Tuning a minibinder for a Trichonephila C2 domain-containing protein

The target is a C2 domain-containing protein from Trichonephila, possibly just one domain of it.

Target sequence: MGRIFFVVYYENQEEKLHLFIKEVAFIQGRTGVTKIRNPFIRIYLLPQGKIFATTKVHFETLSPEYNEKFSEKILYHELEKTFLRFLLCDKMDDETYVSFGHVTVPLTEKNMRRNKMTWRDFERH

Starting binder: SRAAKIAAEIKFSELYAKLSDEELKQIAKELKEGKFDNPLLKDLSKEEKEHLKKLFARVFGEGKDLDDFLEQR

The predicted pose of the binder on its target:
């Protein structure tokens, strides 16, 4: 469905979770006559259900390069029970979008390294 | 051109869903070497293949080894 490239890490001093969204590659086009998409990413913290961030919309591409950084305060002891959920979204017009893919990443030490680009494949809804 | 970039991405997205890991690896190697004659890319123009080459250089560039990319596909 598409592959997201990102870096996620926790900063103990300021108690912040940092996320860098580099890019998404090889997004599957729309199934109709018009195949191209206007992709953006919505990012949630689970199980809290809180929106963490939303990227800018890139237009007419299946391989957006975002290069966007986000951070939010979160207590260290909450990390072990927290998941980062990415929603792959397509902007349909000025007022509407659809979500067409998802991936959820546990916030474990293995998945949180400051200088390590990580990637995951989006799953179809 | 912008139209050729969009066309390349659409055509490749349809092909990508059908490619084996070995076919993708071979295409990536050939594009990096400037070889545009892979039969799997026959429906793309030369300009569209140039855009695909640029995309592959970005996605599989420094810190994104092709083998790592394919292992999680």
């Amino acid at each position: 469905m598409g592959r997201i490239f990102f870096v996620v890490y926790y900063e103990n001093q300021e108690e912040k979770l940092h996320l860098f969204i580099k890019e998404v590659a090889f997004i599957q086009g729309r199934t109709g006559v018009t195949k191209i998409r206007n992709p953006f990413i919505r990012i949630y913290l689970l199980p809290q259900g809180k929106i963490f961030a939303t990227t800018k919309v890139h237009f007419e591409t299946l391989s957006p390069e975002y290069n966007e950084k986000f951070s939010e305060k979160i207590l260290y002891h909450e990390l072990e029970k927290t998941f980062l959920r990415f929603l792959l979204c397509d902007k349909m017009d000025d007022e509407t979008y659809v979500s067409f893919g998802h991936v959820t990443v546990p916030l474990t030490e293995k998945n949180m390294r400051r200088n390590k680009m990580t990637w995951r494949d989006f799953e179809r809804h | 051109s912008r139209a050729a970039k969009i066309a390349a991405e659409i055509k490749f997205s349809e092909l990508y869903a059908k490619l084996s890991d070995e076919e993708l690896k071979q295409i990536a190697k050939e594009l990096k070497e400037g070889k545009f004659d892979n039969p799997l890319l026959k429906d793309l123009s030369k300009e569209e293949k140039e855009h695909l080459k640029k995309l592959f250089a970005r996605v599989f560039g420094e810190g994104k080894d092709l083998d790592d990319f394919l292992e999680q596909r």

All structures and binding outcomes here come from computer models, and none has been measured.

Q: Step 1 makes p.Arg58Phe in the starting binder, our first template. Arg58, in helix 3, forms a salt bridge with the target's Glu23, hydrogen-bonds to the backbone of Ser63 and rests against Glu65. How does an aromatic ring do here?

A: It is computed to be strongly unfavorable, and the model cannot place the binder reliably. Phenylalanine has neither a positive charge nor a side-chain hydrogen-bond donor, so it probably leaves this acidic patch without a partner.

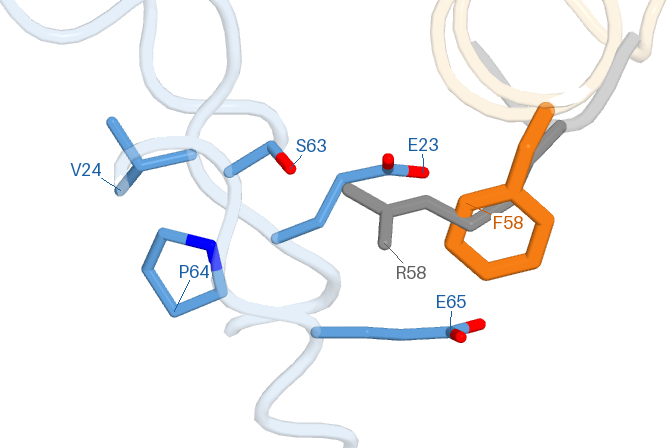
The p.Arg58Phe variant overlaid on the template's pose near target Glu23, Ser63 and Glu65, with the old side chain gray, the new one orange and target residues blue. The close-ups each come from a single predicted structure, whose polar contacts are dashed; the description keeps to bonds found in a majority of the models.

Q: Step 2 is p.Glu14Asp, in helix 1, where the glutamate just grazes the target's Lys35. What does a shorter acid do?

A: The substitution is computed to be unfavorable. Asp14 has no lasting contact with the target, and the binder's Ile6 loses touch with target Glu60. Shorter reach and aspartate's weaker taste for helices may both contribute.

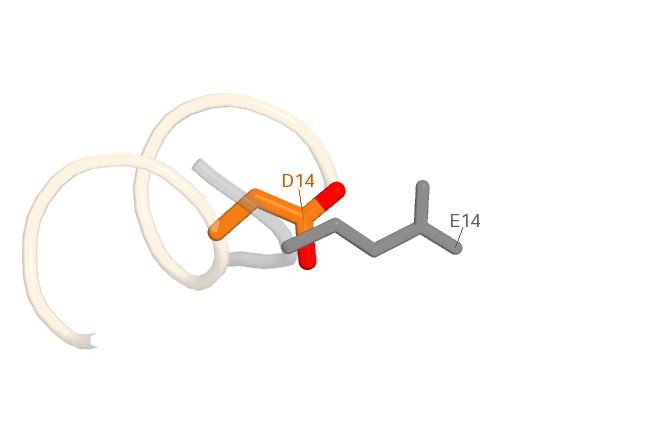
The p.Glu14Asp site, with the old binder overlaid on the new pose and no target residue close enough to draw.

Q: Step 3 tries p.Leu15Ile + p.Ser45Thr, in helix 1 and a loop. Neither original residue holds onto the target. Do they matter?

A: The pair is computed to be favorable and becomes the template. The new residues also stay clear of the target, so contacts do not explain the gain, and neither can be credited alone.

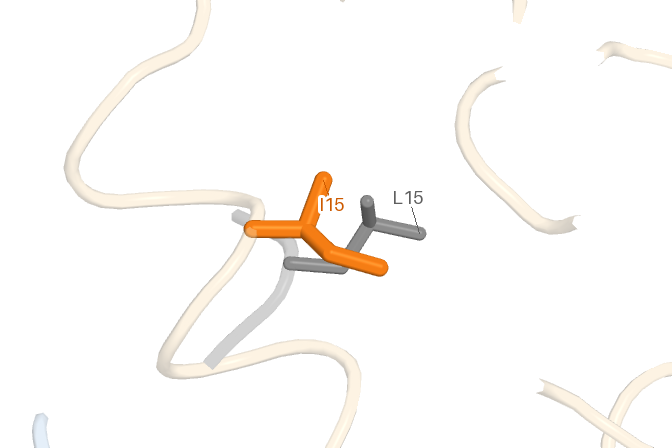
The p.Leu15Ile site, with no target residue close enough to draw.

Q: In step 4, p.Val59Ile enlarges a helix 3 residue nestled against the target's Phe5, Ala25 and Phe26. What does an extra carbon bring?

A: The result is computed to be about neutral, so the template keeps valine. Ile59 meets the same residues, and the binder's Arg73 picks up a contact with target Trp119. This hydrophobic spot seems to accept either branched side chain.

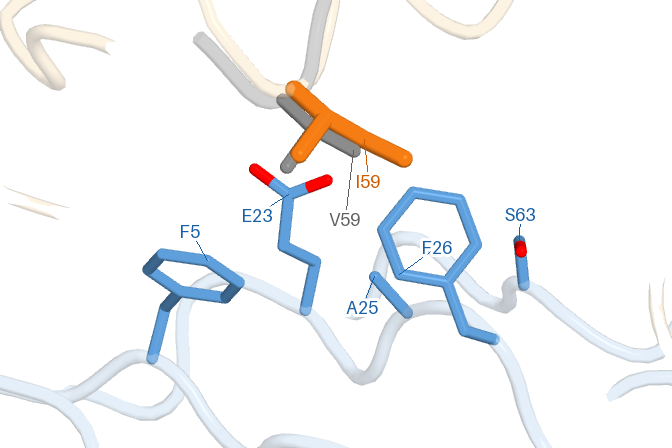
The p.Val59Ile substitution beside target Phe5, Ala25 and Phe26.

Q: Step 5 combines p.Glu9Lys + p.Leu24Gln + p.Asp68Ala. Glu9, in helix 1, hydrogen-bonds to the target's Thr61, Ser63 and Leu62 backbone. The binder's Leu24 is off the interface, and its Asp68 brushes target Trp119. What happens?

A: This set is computed to be very unfavorable, with no dependable binding arrangement. The charge reversal is the likeliest cause, since lysine cannot accept hydrogen bonds as a carboxylate does, but the other substitutions could contribute.

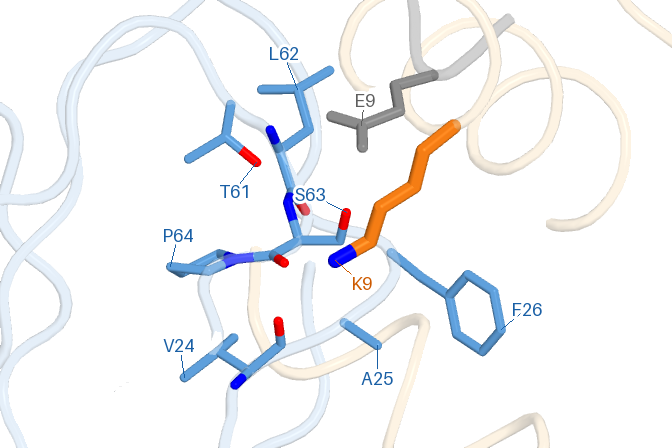
The p.Glu9Lys substitution overlaid on the template's pose near target Thr61, Leu62 and Ser63.

Q: Step 6 is p.Glu9Pro + p.Phe60Leu. It replaces the same hydrogen-bonding glutamate and a helix 3 ring that lies against the target's Phe26. How does the pair fare?

A: It is computed to be strongly unfavorable, leaving the binder's position uncertain. Like lysine, proline lacks the carboxylate, and it can also bend a helix. Leucine gives up an aromatic contact. Either substitution could be responsible.

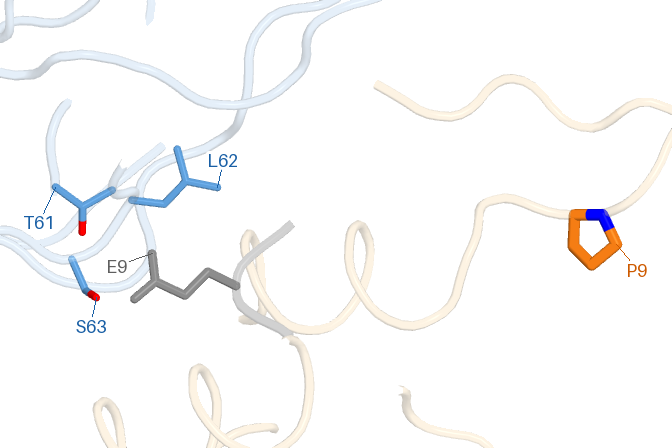
The p.Glu9Pro substitution overlaid on the template's pose beside target Thr61, Leu62 and Ser63.

Q: Step 7 brings p.Arg2Ser + p.Leu24Val. Arg2, at the start of helix 1, forms a salt bridge with the target's Glu60, while Leu24 in helix 2 has no target partner. What is the effect?

A: The combination is computed to be unfavorable, though the binder still docks. Neither new residue engages the target. The missing salt bridge is a plausible cause, but valine could also disturb the binder's own core.

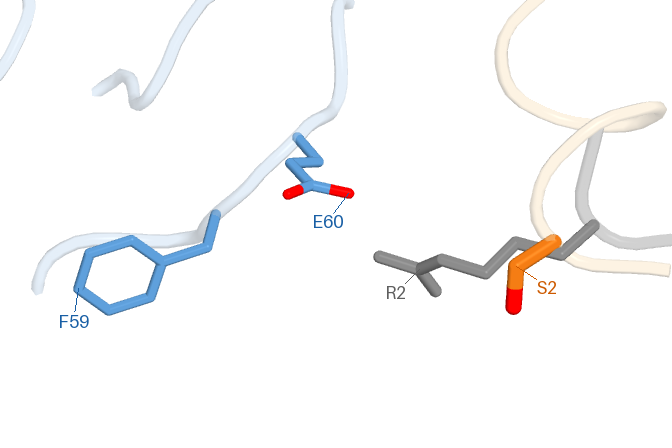
The p.Arg2Ser substitution near target Phe59 and Glu60.

Q: Step 8 makes p.Arg58Asp + p.Phe60Leu + p.Phe69Leu. In the template, Arg58 pairs with target Glu23, Phe60 meets target Phe26, and Phe69 in helix 4 lies against target Arg3, Phe5 and Trp119. How do the replacements compare?

A: Together they are computed to be highly unfavorable, and no trustworthy complex emerges. Aspartate would bring negative charge to target Glu23 and Glu65, while both leucines offer less surface than the rings did. These effects cannot be separated.

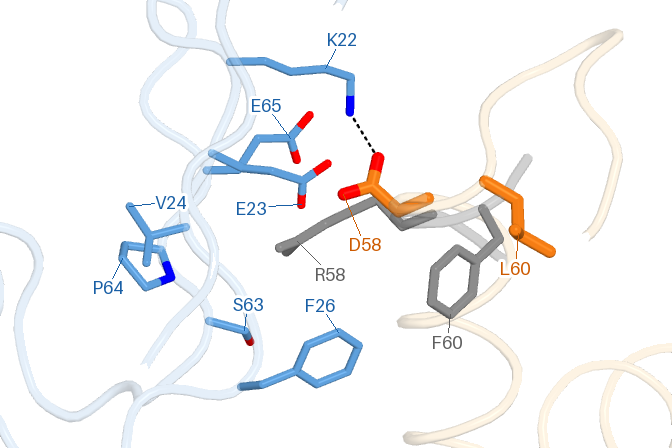
The p.Arg58Asp and p.Phe60Leu substitutions near target Glu23, Phe26, Ser63 and Glu65.

Q: Step 9 is p.Leu55Tyr. This helix 3 leucine leans on the target's Ser63. What about a larger side chain with a hydroxyl?

A: Tyrosine is computed to be unfavorable. Yet it keeps the Ser63 contact, reaches target Phe26 and hydrogen-bonds to that residue's backbone. The contacts do not explain the loss, although crowding or the cost of burying a hydroxyl might. A better-connected residue need not make a better design.

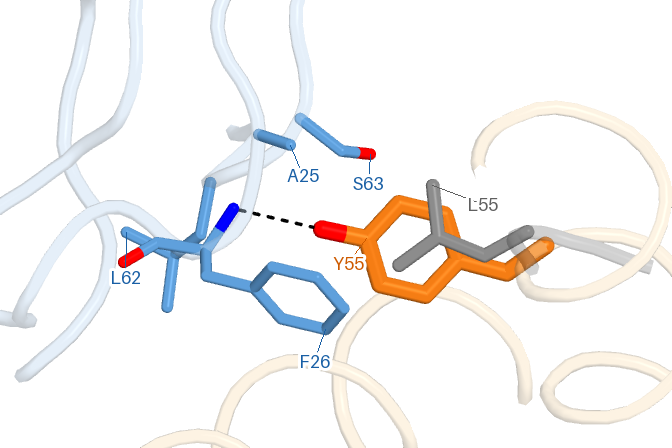
The p.Leu55Tyr substitution beside target Phe26 and Ser63.

Q: Step 10 tries p.Arg58Tyr. Can a hydroxyl-bearing ring stand in for the arginine that engages target Glu23, Ser63 and Glu65?

A: The exchange is computed to be strongly unfavorable, and the model finds no convincing fit. Tyrosine can donate a hydrogen bond but is neutral and rigid, which suggests that the site depends on arginine's charge and flexible reach.

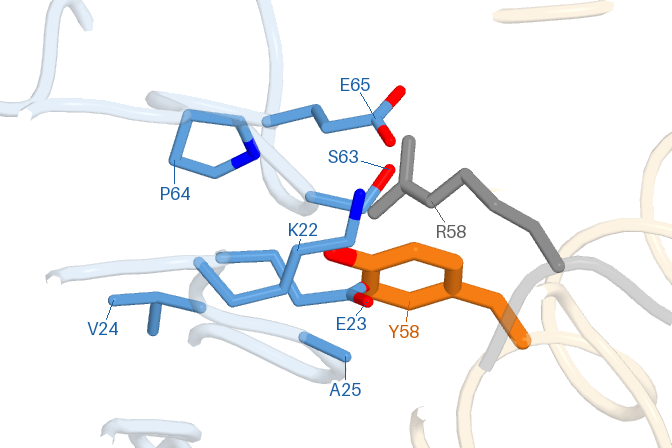
The p.Arg58Tyr variant overlaid on the template's pose near target Glu23, Ser63 and Glu65.

Q: Step 11 joins p.Leu40Lys + p.Leu44Phe + p.Val59Ile. Both leucines sit in a binder loop away from the interface, and Val59 touches target Phe5, Ala25 and Phe26. Where does this leave the design?

A: Computed to be favorable, the trio becomes the template. Ile59 keeps valine's partners, Lys40 and Phe44 gain none, and the binder's Glu9 loses a hydrogen bond to target Ser63. Since p.Val59Ile alone was neutral, the loop substitutions probably contribute, perhaps by settling the binder's fold.

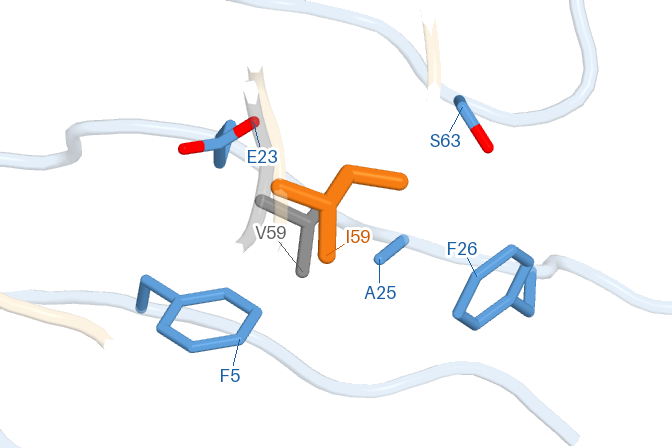
The p.Val59Ile substitution among target Phe5, Ala25 and Phe26.

Q: Step 12 is p.Arg58Val + p.Lys64Ala + p.Asp68Ala. Arg58 and the binder's loop residue Lys64 both form salt bridges with target Glu23. Lys64 also touches target Phe5, and Asp68 meets target Trp119. How do small nonpolar residues perform?

A: They are computed to be very unfavorable, with no reliable placement on the target. Glu23 loses both positive partners, a likely cause, though the share of each substitution is unknown.

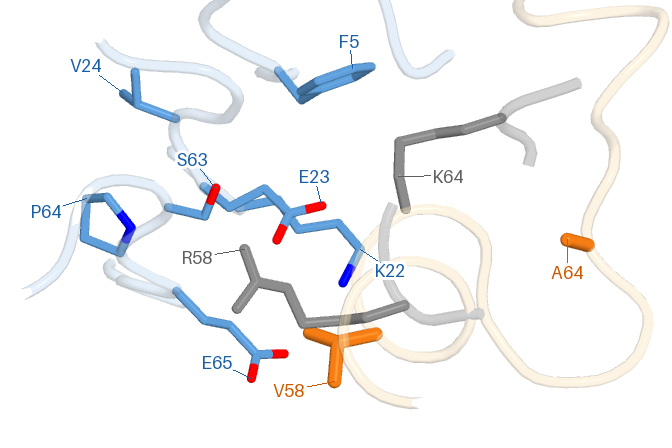
The p.Arg58Val and p.Lys64Ala substitutions near target Phe5, Glu23 and Glu65.

Q: Step 13 makes p.Ile6Gly + p.Leu55Ile + p.Arg58Phe. Ile6 in helix 1 rests against target Ile36 and Glu60, Leu55 against target Ser63, and Arg58 pairs with target Glu23. What comes of this mix?

A: It is computed to be strongly unfavorable, and the docking is again uncertain. Because p.Arg58Phe did as much alone, this says little about the others, although glycine would be expected to remove packing and loosen the helix.

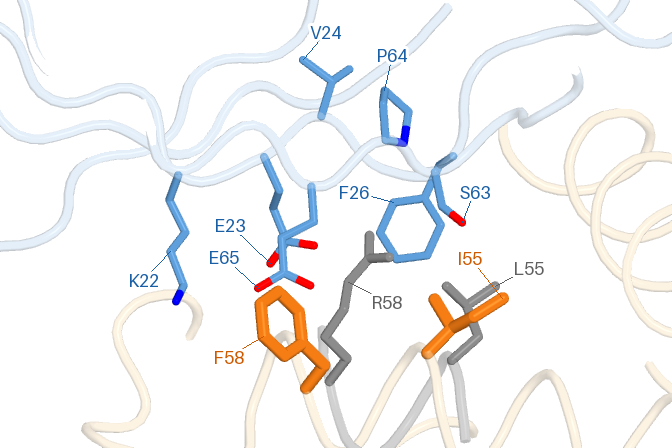
The p.Arg58Phe and p.Leu55Ile substitutions near target Glu23, Phe26, Ser63 and Glu65.

Q: Step 14 is p.Asp21Pro, at a helix 2 position that does not engage the target. What does proline do here?

A: This substitution is computed to be favorable and joins the template. Pro21 makes no target contact, and the binder's Ile59 loses its contact with target Phe5, so the interface offers no explanation. Proline often suits the first turn of a helix, and it may stiffen the start of this one.

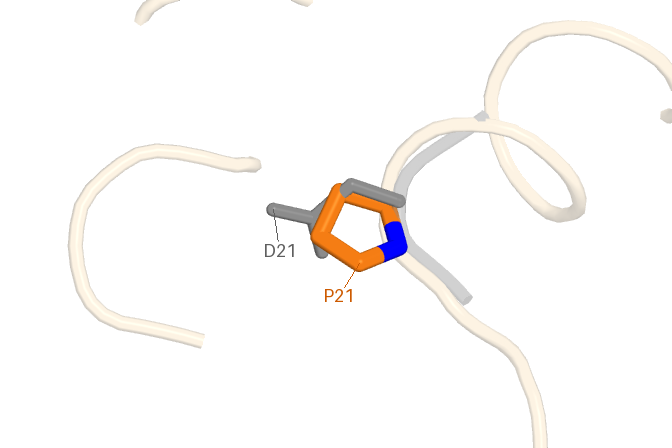
The p.Asp21Pro site, with no target residue close enough to draw.

Q: Step 15 pairs p.Phe12Gln + p.Phe69Ala. Phe12 in helix 1 touches target Phe26. Phe69 lies against target Arg3, Phe5 and Phe26 and makes a backbone hydrogen bond with Arg3. How much do these rings matter?

A: Replacing both is computed to be highly unfavorable, and the model cannot settle on a complex. Polar glutamine and tiny alanine would cover the target's aromatic patch poorly, though neither was tested alone.

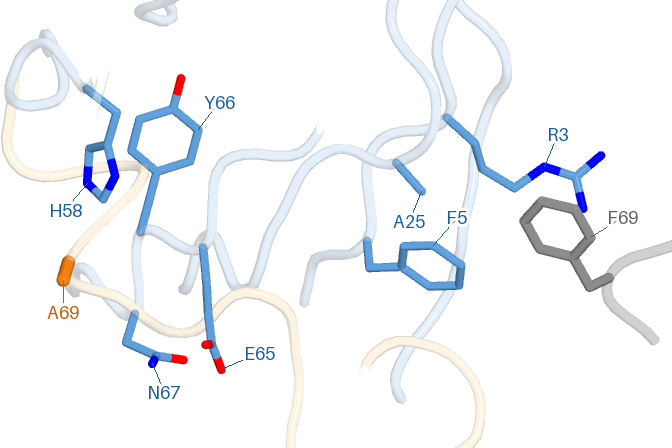
The p.Phe69Ala substitution overlaid on the template's pose near target Arg3, Phe5 and Ala25.

Q: Step 16 tries p.Ile59Tyr + p.Asp68Ile. Ile59 sits against target Ala25 and Phe26, while Asp68 only skims target Arg3 and Trp119. What is the verdict?

A: The pair is computed to be strongly unfavorable, although the binder still docks. Tyr59 keeps its neighbors and reaches target Glu23, while Ile68 stays off the target. The binder's Glu9 and Arg58 gain contacts with target Ser63, but its Ile6 loses target Glu60 and its Lys64 loses target Phe5. Tyrosine may be too bulky for a space that fits valine or isoleucine, though position 68 could share the blame.

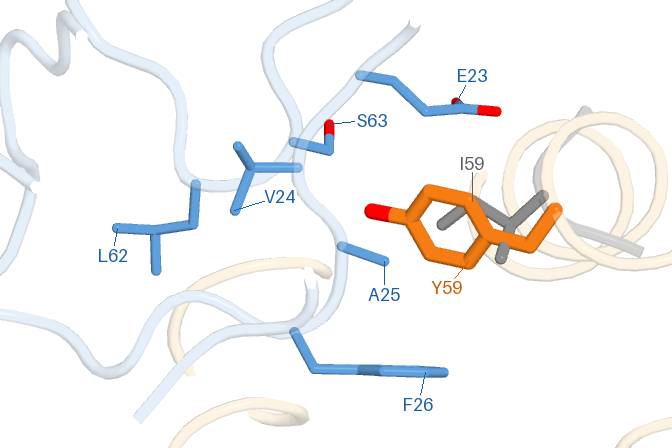
The p.Ile59Tyr substitution beside target Glu23, Ala25 and Phe26.

Q: Step 17 is p.Arg2Leu + p.Ile6Val + p.Lys64Pro. Arg2 pairs with target Glu60, Ile6 touches target Ile36 and Glu60, and Lys64 meets target Glu23 and Phe5. How does this version do?

A: It is computed to be unfavorable. Leu2 only grazes Glu60, Val6 keeps just Ile36, and Pro64 falls out of contact. The lost salt bridges are a likely reason. The binder still docks, suggesting that these are less essential than the one from Arg58.

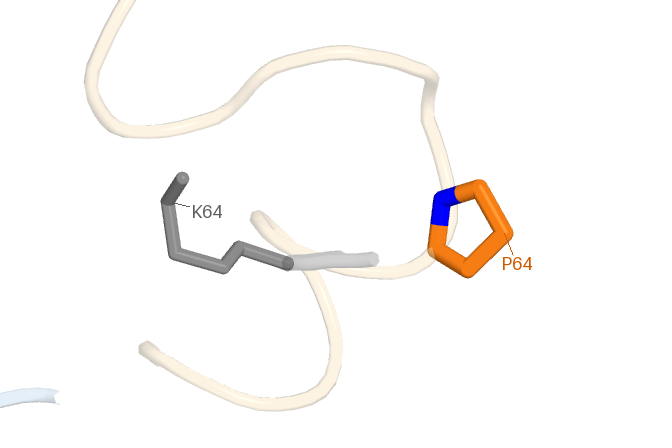
The p.Lys64Pro site, with the old binder overlaid on the new pose and no target residue close enough to draw.

Q: Step 18 makes p.Arg58Ala. What happens when a methyl group replaces the side chain that engages target Glu23, Ser63 and Glu65?

A: Alanine is computed to be strongly unfavorable, with no credible docking. It is too small to clash, so the common problem with replacements here appears to be the loss of arginine's own interactions.

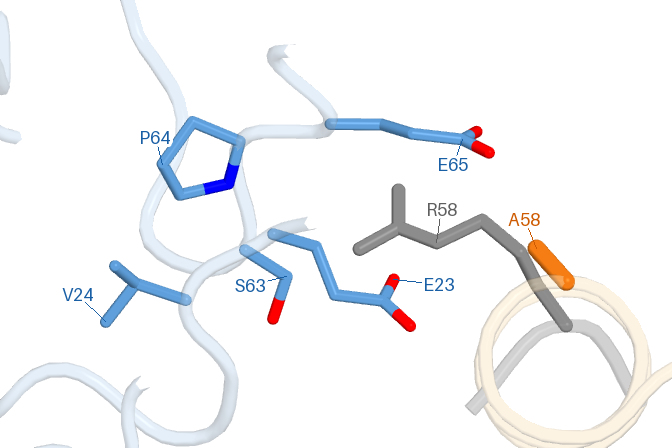
The p.Arg58Ala substitution near target Glu23, Ser63 and Glu65.

The best design is the template from step 14, carrying p.Leu15Ile + p.Asp21Pro + p.Leu40Lys + p.Leu44Phe + p.Ser45Thr + p.Val59Ile. It is computed to be much more favorable than the start, with a confidently modelled interface. Of the new residues, only Ile59 touches the target.

Final binder: SRAAKIAAEIKFSEIYAKLSPEELKQIAKELKEGKFDNPKLKDFTKEEKEHLKKLFARIFGEGKDLDDFLEQR

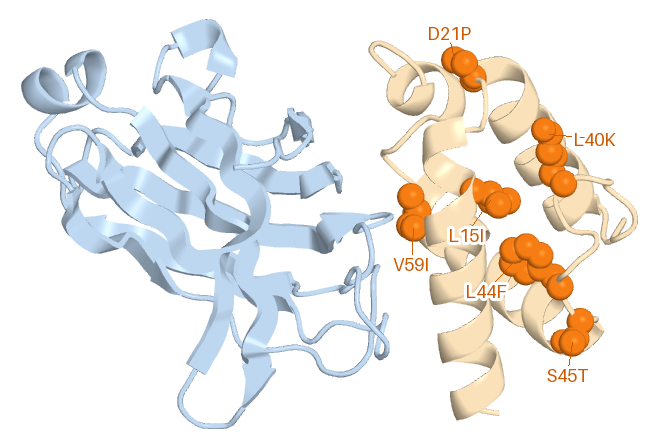
The whole final complex, with the target pale blue, the binder pale orange and side chains that differ from the start as orange spheres.

So what does this target want? The predictions most clearly favor arginine at binder position 58, facing target Glu23, Glu65 and the Ser63 backbone. Less directly, they favor Glu9 for hydrogen bonds to target Thr61, Leu62 and Ser63, and positive residues at binder positions 2 and 64 for target Glu60 and Glu23.

Around target Phe26, the favored designs keep the binder's aromatic Phe12, Tyr16, Phe56, Phe60 and Phe69, with Phe69 also covering target Arg3 and Phe5. They hold leucine at binder position 55, valine or isoleucine at 59, and Ile6 and Ile10 against target Ile36. Tyr16, Phe56 and Ile10 were never varied, so their roles rest on modelled contacts alone.

The predictions argue against replacing Arg58, stripping away the rings or the other charged partners, shortening binder Glu14, and putting tyrosine at 55 or probably 59. They favor preserving this interface and refining the binder around it, since every gain involved substitutions that do not touch the target.